Researcher: The target is the HipA N-terminal subdomain 1 domain-containing protein from Marinobacter.

Target sequence: MKALVKMNRIVAGTLRRQGSKVTFEYDKDYLTLGQPALSKSLPLRPEPYESEGLPAYFSGLVSEGWLKRVQSREQRIDSDDDFALLVHNGGDLPGAITIELLDLS

Starting minibinder sequence: SRPRRLRPAFRHLQALDREQDRRRREGGPLVPAIDRFQEQAVAAGSLRELMRLLLEMVNAMGAPNEALADFKAWLERELA

Computed backbone of the complex, before any changes:
Amino acid sequence: MKALVKMNRIVAGTLRRQGSKVTFEYDKDYLTLGQPALSKSLPLRPEPYESEGLPAYFSGLVSEGWLKRVQSREQRIDSDDDFALLVHNGGDLPGAITIELLDLS
Amino acid sequence: SRPRRLRPAFRHLQALDREQDRRRREGGPLVPAIDRFQEQAVAAGSLRELMRLLLEMVNAMGAPNEALADFKAWLERELA
Repeated sequence: MKALVKMNRIVAGTLRRQGSKVTFEYDKDYLTLGQPALSKSLPLRPEPYESEGLPAYFSGLVSEGWLKRVQSREQRIDSDDDFALLVHNGGDLPGAITIELLDLS
Repeated sequence: SRPRRLRPAFRHLQALDREQDRRRREGGPLVPAIDRFQEQAVAAGSLRELMRLLLEMVNAMGAPNEALADFKAWLERELA
């Protein structure tokens, strides 16, 4: 599963899940545009970040409480599947970031 | 396969959650009603019950922005 991450409507990178591993990779052009890093925990670099599950920055964007429970029930996504919950609801996050599920035909 | 779009109902839910958070920060008279709504929405046994609870909540808030006004209109059509 793969998602496009934008900051201020500029493509910042790609978020990918393969099994239990999640990777975030900055877009090559973003690295050269003088844009800020997404987070102090994700400094600008060309190498992917790897983690088990979502990196903390992205994990903090997942809806919580009543909304998470309703999203899980109505979208039929496991409430423990933060990656799926994030990418299916990433179009209306507060702030300047958006996360869009890519079409993987 | 075609790109999947977010359903209008789910982006409206995020708009509602943000407005509820704003009202909580203000400490206004709707906070107890917001608390009841959130408990009832989690416990809702059907999509139609959830939509009725949502419409009641948006009406109580007065549909204070374009997203929630659009949500109100959508809910009214679905429940008609």

All structures and changes in binding discussed here are predicted, not measured.

Characterise the binding outcome of Leu6 to Phe, in the binder's first helix.

Modeller: Predicted binding is unchanged. Leu6 only grazes target His88 and Gly91, and the larger Phe finds no lasting partner. Binder Phe10 gains a contact with target Gln71, but the starting design remains the running best.

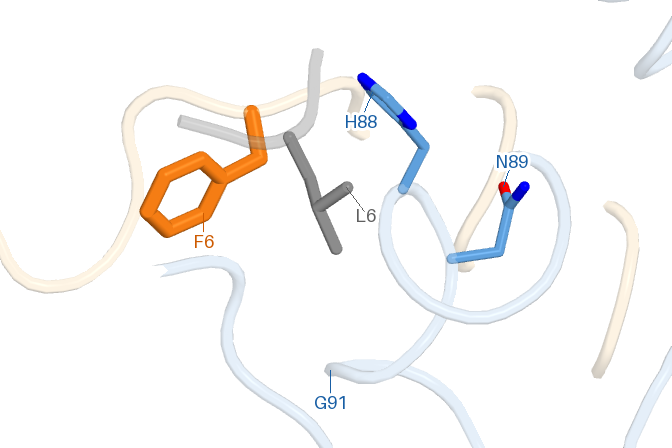
Leu6 to Phe near target His88, Asn89 and Gly91, with the old side chain gray, the new one orange and target residues blue. Throughout, dashed lines are the polar contacts of just the one model drawn; only those that persist from model to model count as bonds in the text.

Researcher: Do Gln14 to Thr and Asp17 to Tyr, both in helix 1, make the association less stable?

Modeller: Yes, it is predicted to be far less stable. Gln14 hydrogen-bonds to the backbone of target Asn89 and rests against Asp92, while binder Asp17 hydrogen-bonds to target Trp66 and touches Leu67. The variant cannot be placed reliably, and this step does not separate the two substitutions.

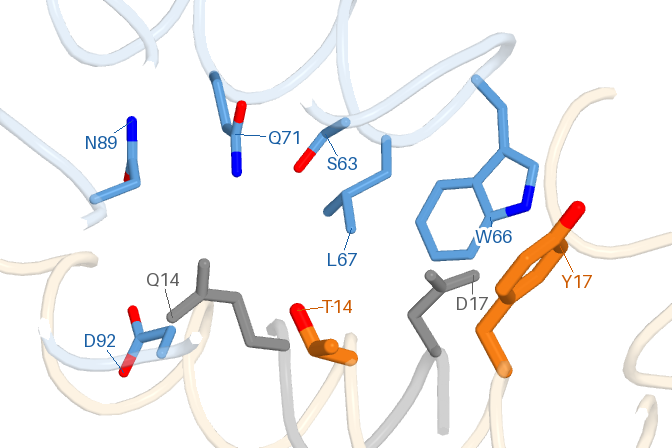
Gln14 to Thr and Asp17 to Tyr, with target Trp66, Leu67, Asn89 and Asp92.

Researcher: Is the Gln14 to Arg variant a poorer binder than the running best?

Modeller: No, it is modelled as an equivalent binder. Arg still lies against target Asp92, and trades the hydrogen bond to the Asn89 backbone for bonds to Ser63 and the Asp92 backbone. The exchange appears roughly even, and Gln14 stays.

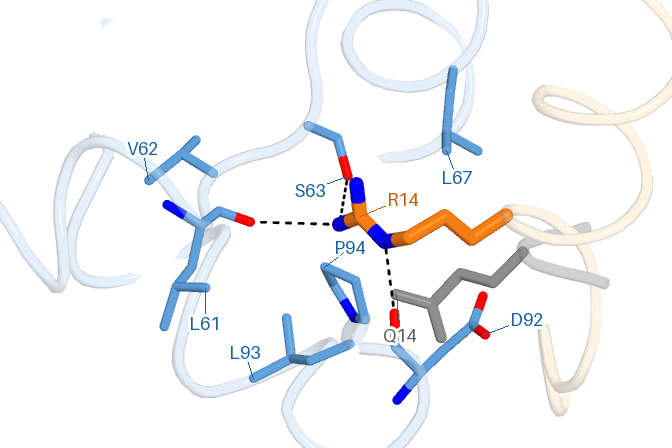
Gln14 to Arg among target Ser63, Leu67, Asp92 and Leu93.

Researcher: Is Phe10 to Ile in helix 1, with Leu50 to Arg in helix 3, an improvement or a regression?

Modeller: A large predicted regression, with no dependable binding geometry. Phe10 sits against target Glu74 and Gln75, and Leu50 against target Val70 and Glu74. A long, charged side chain may be unwelcome beside the nonpolar Val70, though the branched Ile could also contribute.

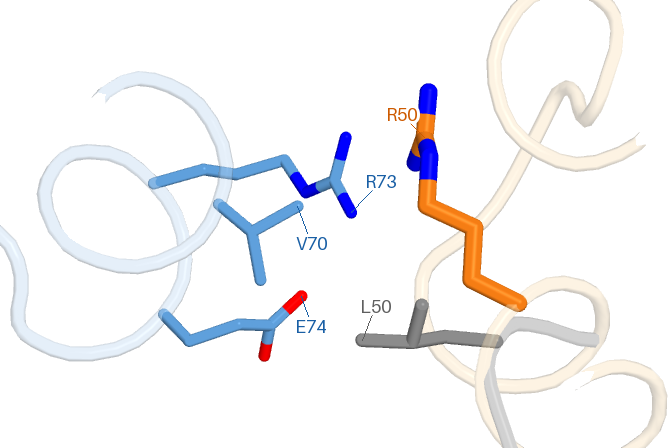
Leu50 to Arg, laid onto the earlier design's pose, beside target Val70, Arg73 and Glu74.

Researcher: Is Ser1 to Leu, at the binder's N-terminus, an upgrade for binding?

Modeller: No, the prediction is a sideways move. Ser1 only brushes target Asp103, and Leu makes no persistent contact, so the added hydrophobic surface probably has nothing to cover.

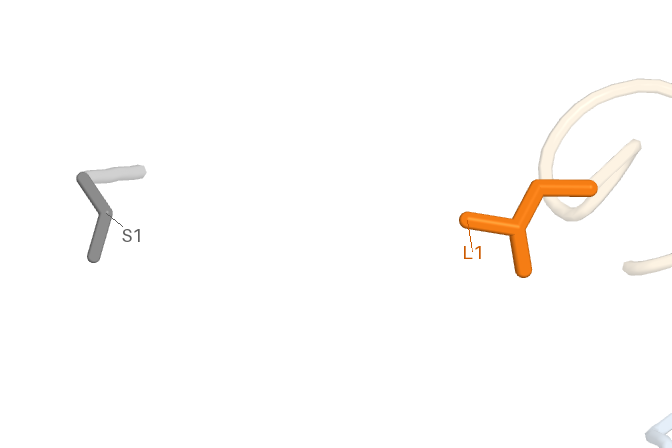
Ser1 to Leu, with the old binder laid onto the new pose and no target residue close enough to draw.

Researcher: What does Gln38 to Met in helix 2, together with Leu50 to Arg, do to binding?

Modeller: It greatly weakens predicted binding, leaving no trustworthy pose. In the running best, Gln38 leans on target Trp66. Both variants carrying Arg50 fare badly, which casts suspicion on a charge beside target Val70, although neither tests it alone.

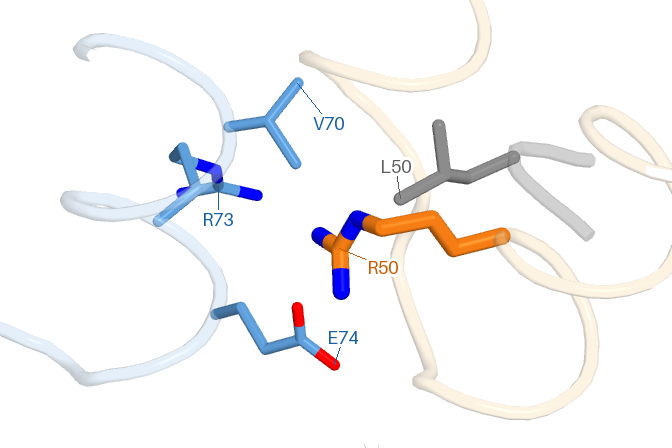
Leu50 to Arg with target Val70, Arg73 and Glu74.

Researcher: Characterise the outcome of Arg2 to Gln, in the N-terminal loop, with Leu6 to Gln.

Modeller: Computed binding is unchanged. Neither Arg nor Gln at position 2 holds on to the target, and Gln6 gives up only a faint touch on target His88 and Gly91. Position 6 seems to accept polar and nonpolar side chains alike.

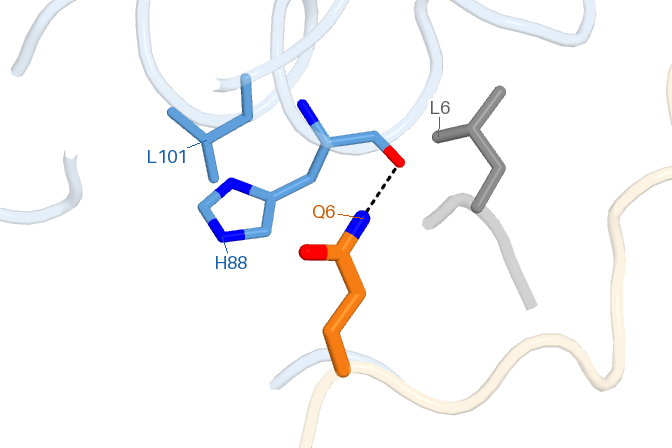
Leu6 to Gln near target His88 and Leu101, with the old binder laid onto the new pose.

Researcher: Does Asp17 to Tyr alone make the association less stable?

Modeller: Yes, much less stable in the prediction, and no clear pose emerges. The short carboxylate of Asp17 can accept a hydrogen bond from target Trp66 while fitting against Leu67. Tyr probably loses that bond and crowds the site. This substitution is enough to account for the second step's result, so the effect of Thr14 remains unknown.

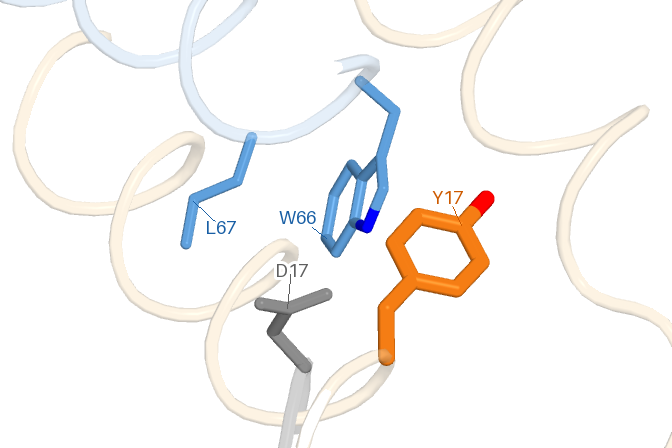
Asp17 to Tyr, laid onto the earlier design's pose, beside target Trp66 and Leu67.

Researcher: Is Leu6 to Trp, with Leu47 to Arg in helix 3, an improvement or a regression?

Modeller: Neither; it is predicted to perform on par. Both leucines hardly reach the target. Trp6 now lies against target Glu74, Arg47 forms a salt bridge with it, and binder Phe10 picks up target Gln71. These additions bring no evident benefit, perhaps because pairing surface charges barely repays the cost of displacing water.

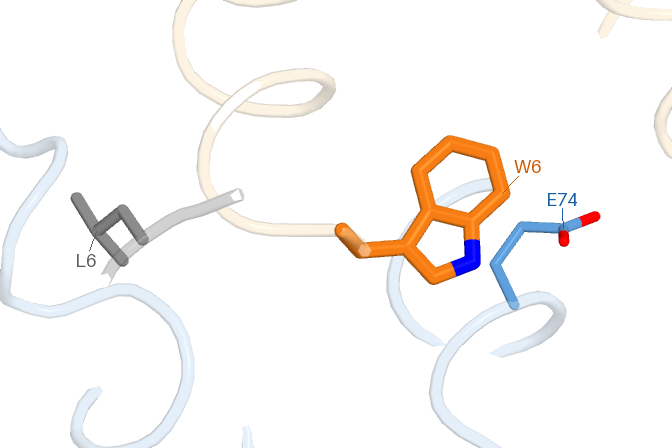
Leu6 to Trp beside target Glu74, with the old binder laid onto the new pose.

Researcher: Are Ala9 to Leu and Phe10 to Leu, both in helix 1, an upgrade over the running best?

Modeller: Yes, a predicted upgrade, and both are carried forward. Position 9 has no stable target contact before or after. Leu10 keeps target Gln75 and touches Gln71 in place of Glu74. The smaller, more flexible side chain may fit this target helix better, or Leu9 may help indirectly; the credit belongs to the pair.

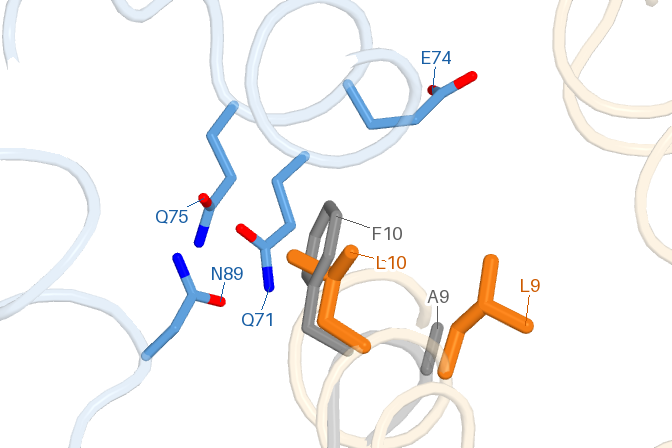
Phe10 to Leu and Ala9 to Leu, with target Gln71, Glu74, Gln75 and Asn89.

Researcher: What does Gln14 to Leu, with Phe37 to Ser in helix 2, do to binding?

Modeller: It sharply weakens modelled binding. Leu14 touches target Leu67 and Asp92, but its side chain cannot hydrogen-bond to the Asn89 backbone. Ser37 loses the aromatic contact with target Trp66, and a new one from binder Leu54 does not rescue the design. Either loss could be responsible.

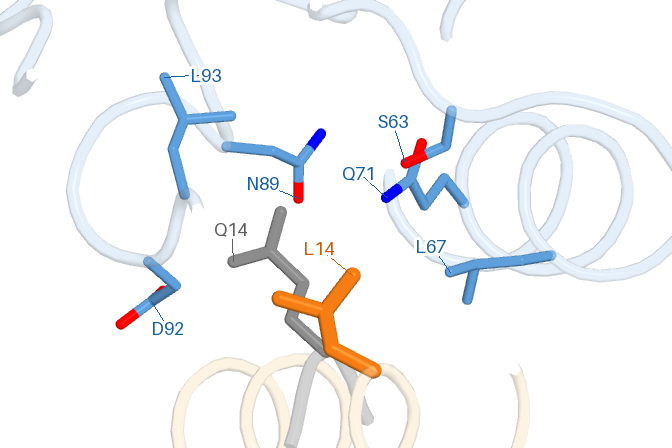
Gln14 to Leu among target Ser63, Leu67, Asn89 and Asp92.

Researcher: Is the variant with Gln14 to Arg and Gln20 to Met, both in helix 1, a poorer binder than the running best?

Modeller: No, it is expected to be equivalent, and is not kept. Arg14 retains the bond to the target's Asn89 backbone and adds a hydrogen bond to Ser63, a salt bridge with Asp92 and contact with Leu93. Met20 settles against target Trp66, which Gln20 only skims, and binder Asp17 packs there too. However, binder Arg11 and Arg18 lose target Asp92 and Pro94 respectively, possibly offsetting the gains.

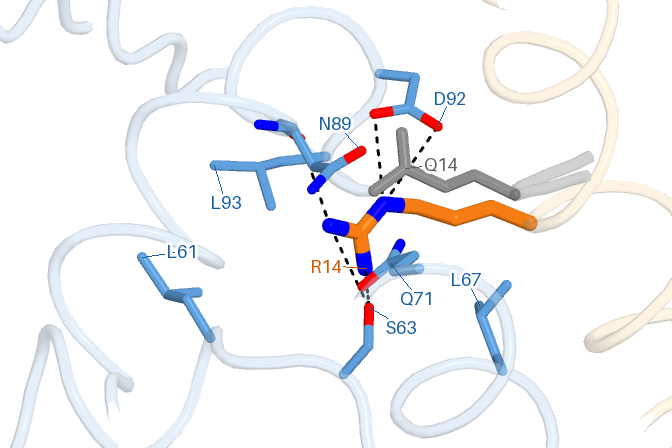
Gln14 to Arg with target Ser63, Asn89, Asp92 and Leu93.

Researcher: Characterise the binding outcome of Leu54 to Ser, in helix 3.

Modeller: Predicted binding improves, and Ser54 joins the running best. Neither side chain contacts the target consistently. Elsewhere, binder Arg2 gains a hydrogen bond to the target's Glu74 backbone, binder Leu13 shifts from target Leu67 to Trp66, and binder Gln14 reaches Leu67. A smaller residue may let the helices settle differently, but no direct contact explains the gain.

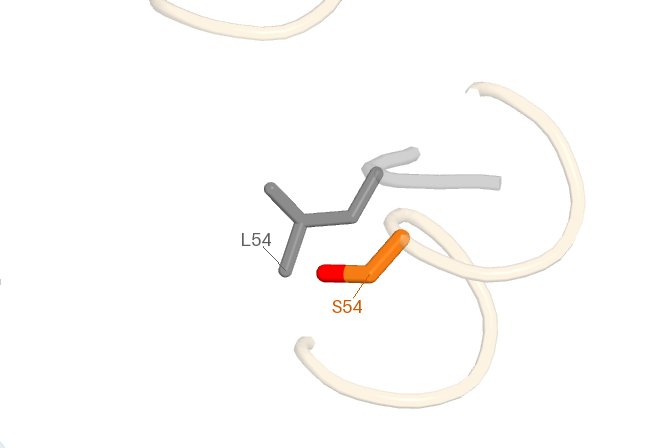
Leu54 to Ser, with no target residue close enough to draw.

Researcher: Does Gln14 to Arg, with Leu75 to Ala in the binder's fourth helix, make the association less stable?

Modeller: No, it is computed to become more stable, and both are carried forward. Here Gln14 merely rests against target Leu67 and Asp92. Arg keeps those contacts and adds hydrogen bonds to Ser63 and the backbones of Asn89 and Asp92, plus a salt bridge with Asp92. Binder Leu13 regains target Leu67, while binder Leu6 and Leu50 loosen from target Gln75 and Glu74 respectively.

Arginine's positive, hydrogen-donating tip suits this oxygen-rich site, yet its two earlier appearances leave predicted binding level. The benefit may therefore depend on Ser54, or come from Ala75, although binder position 75 has no regular target contact in either form.

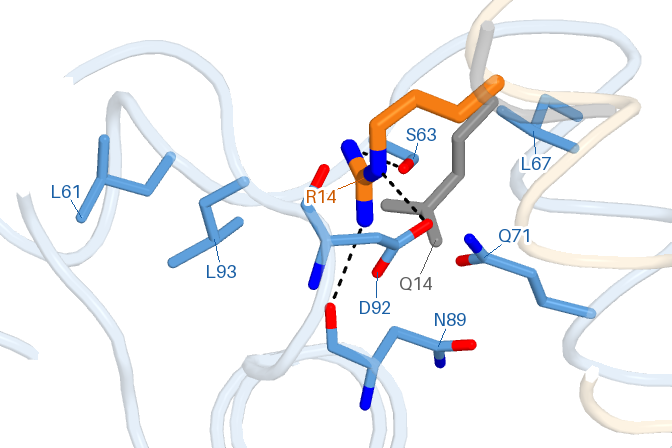
Gln14 to Arg among target Ser63, Leu67, Asn89 and Asp92.

Researcher: Is the variant with Leu13 to Ile and Arg14 to His, neighbours in helix 1, a poorer binder?

Modeller: Yes, it is predicted to be poorer. Ile13 touches target Trp66 and Leu67 as Leu does. His14 keeps the hydrogen bond to target Ser63 and the contacts with Leu67 and Asp92, but loses both backbone bonds and the salt bridge. The shorter, mostly neutral His is the likelier cause, though it is not tested alone.

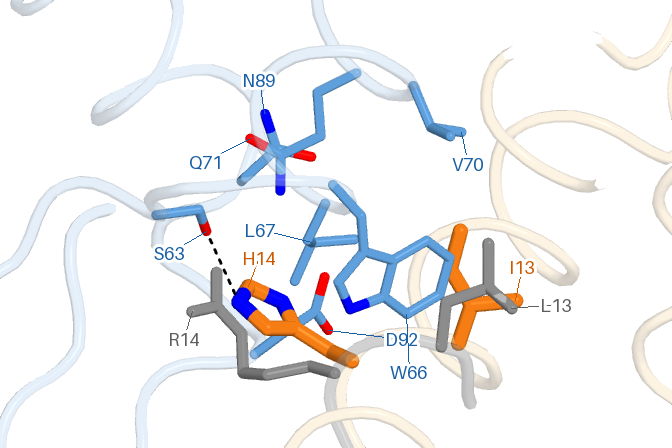
Arg14 to His and Leu13 to Ile, with target Ser63, Trp66, Leu67, Asn89 and Asp92.

Researcher: Is Arg2 to Leu, with Leu50 to Val, an improvement or a regression?

Modeller: A large regression in the prediction, with no reliable placement on the target. Leu2 has no side-chain donor to replace Arg2's bond to the target's Glu74 backbone. Leu50 now only grazes target Val70, Arg73 and Glu74, so its contacts explain little. It might support the binder's own fold, where Val is less suited to a helix.

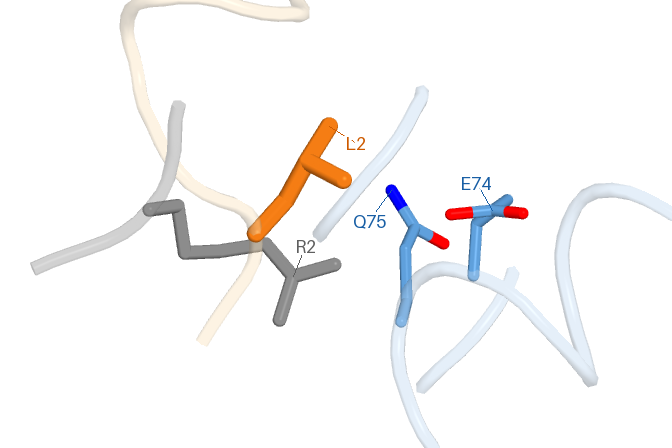
Arg2 to Leu near target Glu74 and Gln75.

Researcher: Is Arg11 to Lys in helix 1, with Phe37 to Trp, an upgrade?

Modeller: No, it is modelled as a sideways move. Lys11 stays against target Asp92 and Trp37 against target Trp66, each preserving the old residue's general chemistry. Binder Gln20 gains a hydrogen bond to Trp66, while binder Leu13 loses target Leu67. Neither substitution is kept.

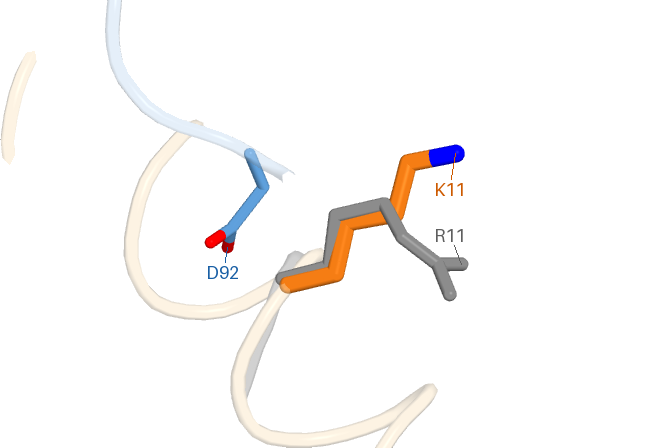
Arg11 to Lys beside target Asp92.

Researcher: What does Arg11 to Glu do to binding?

Modeller: Nothing notable; predicted binding holds steady, and Arg11 stays. Glu lies against target Asp92 as Arg does, despite the reversed charge, which suggests that this contact owes little to electrostatic attraction.

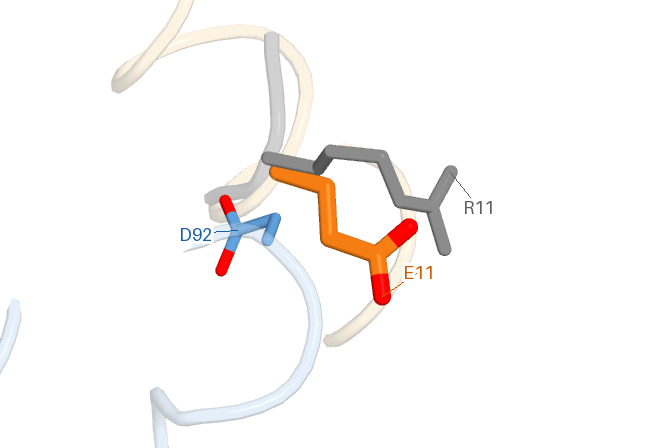
Arg11 to Glu beside target Asp92.

Researcher: Which design is best overall?

Modeller: The one carrying Ala9 to Leu, Phe10 to Leu, Gln14 to Arg, Leu54 to Ser and Leu75 to Ala. It is predicted to bind far better than the start, with a confidently modelled interface.

Its sequence is: SRPRRLRPLLRHLRALDREQDRRRREGGPLVPAIDRFQEQAVAAGSLRELMRLSLEMVNAMGAPNEALADFKAWAERELA

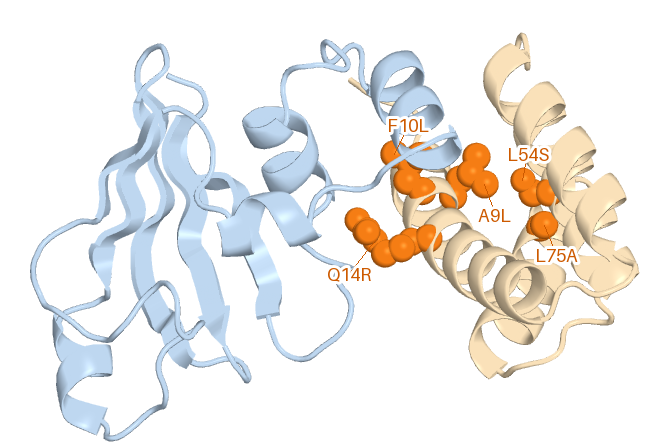
The whole final complex, with the target pale blue, the binder pale orange and the side chains that differ from the start as orange spheres.

Researcher: What does this target want from a binder?

Modeller: The predictions favor surrounding target Trp66 with binder Leu13, Gln38, Ala41, Val42 and an aromatic residue at 37, with Asp17 supplying a hydrogen bond. The binder backbone at 41, 42 and 44 holds target Arg73. At position 14 they favor a long hydrogen-bond donor, Arg in the best design, reaching target Ser63, Asn89 and Asp92. Leu10 against target Gln75 does well in combination with binder Leu9, and the best design has small residues at 54 and 75, outside the contact surface.

Binder positions 1, 6, 11 and 47 appear tolerant, and extra contacts there need not help. The predictions argue against Tyr at 17, against Leu14 paired with Ser37, and against His14 paired with Ile13. They also favor keeping Leu50, since every variant replacing it fares far worse, though always alongside another substitution.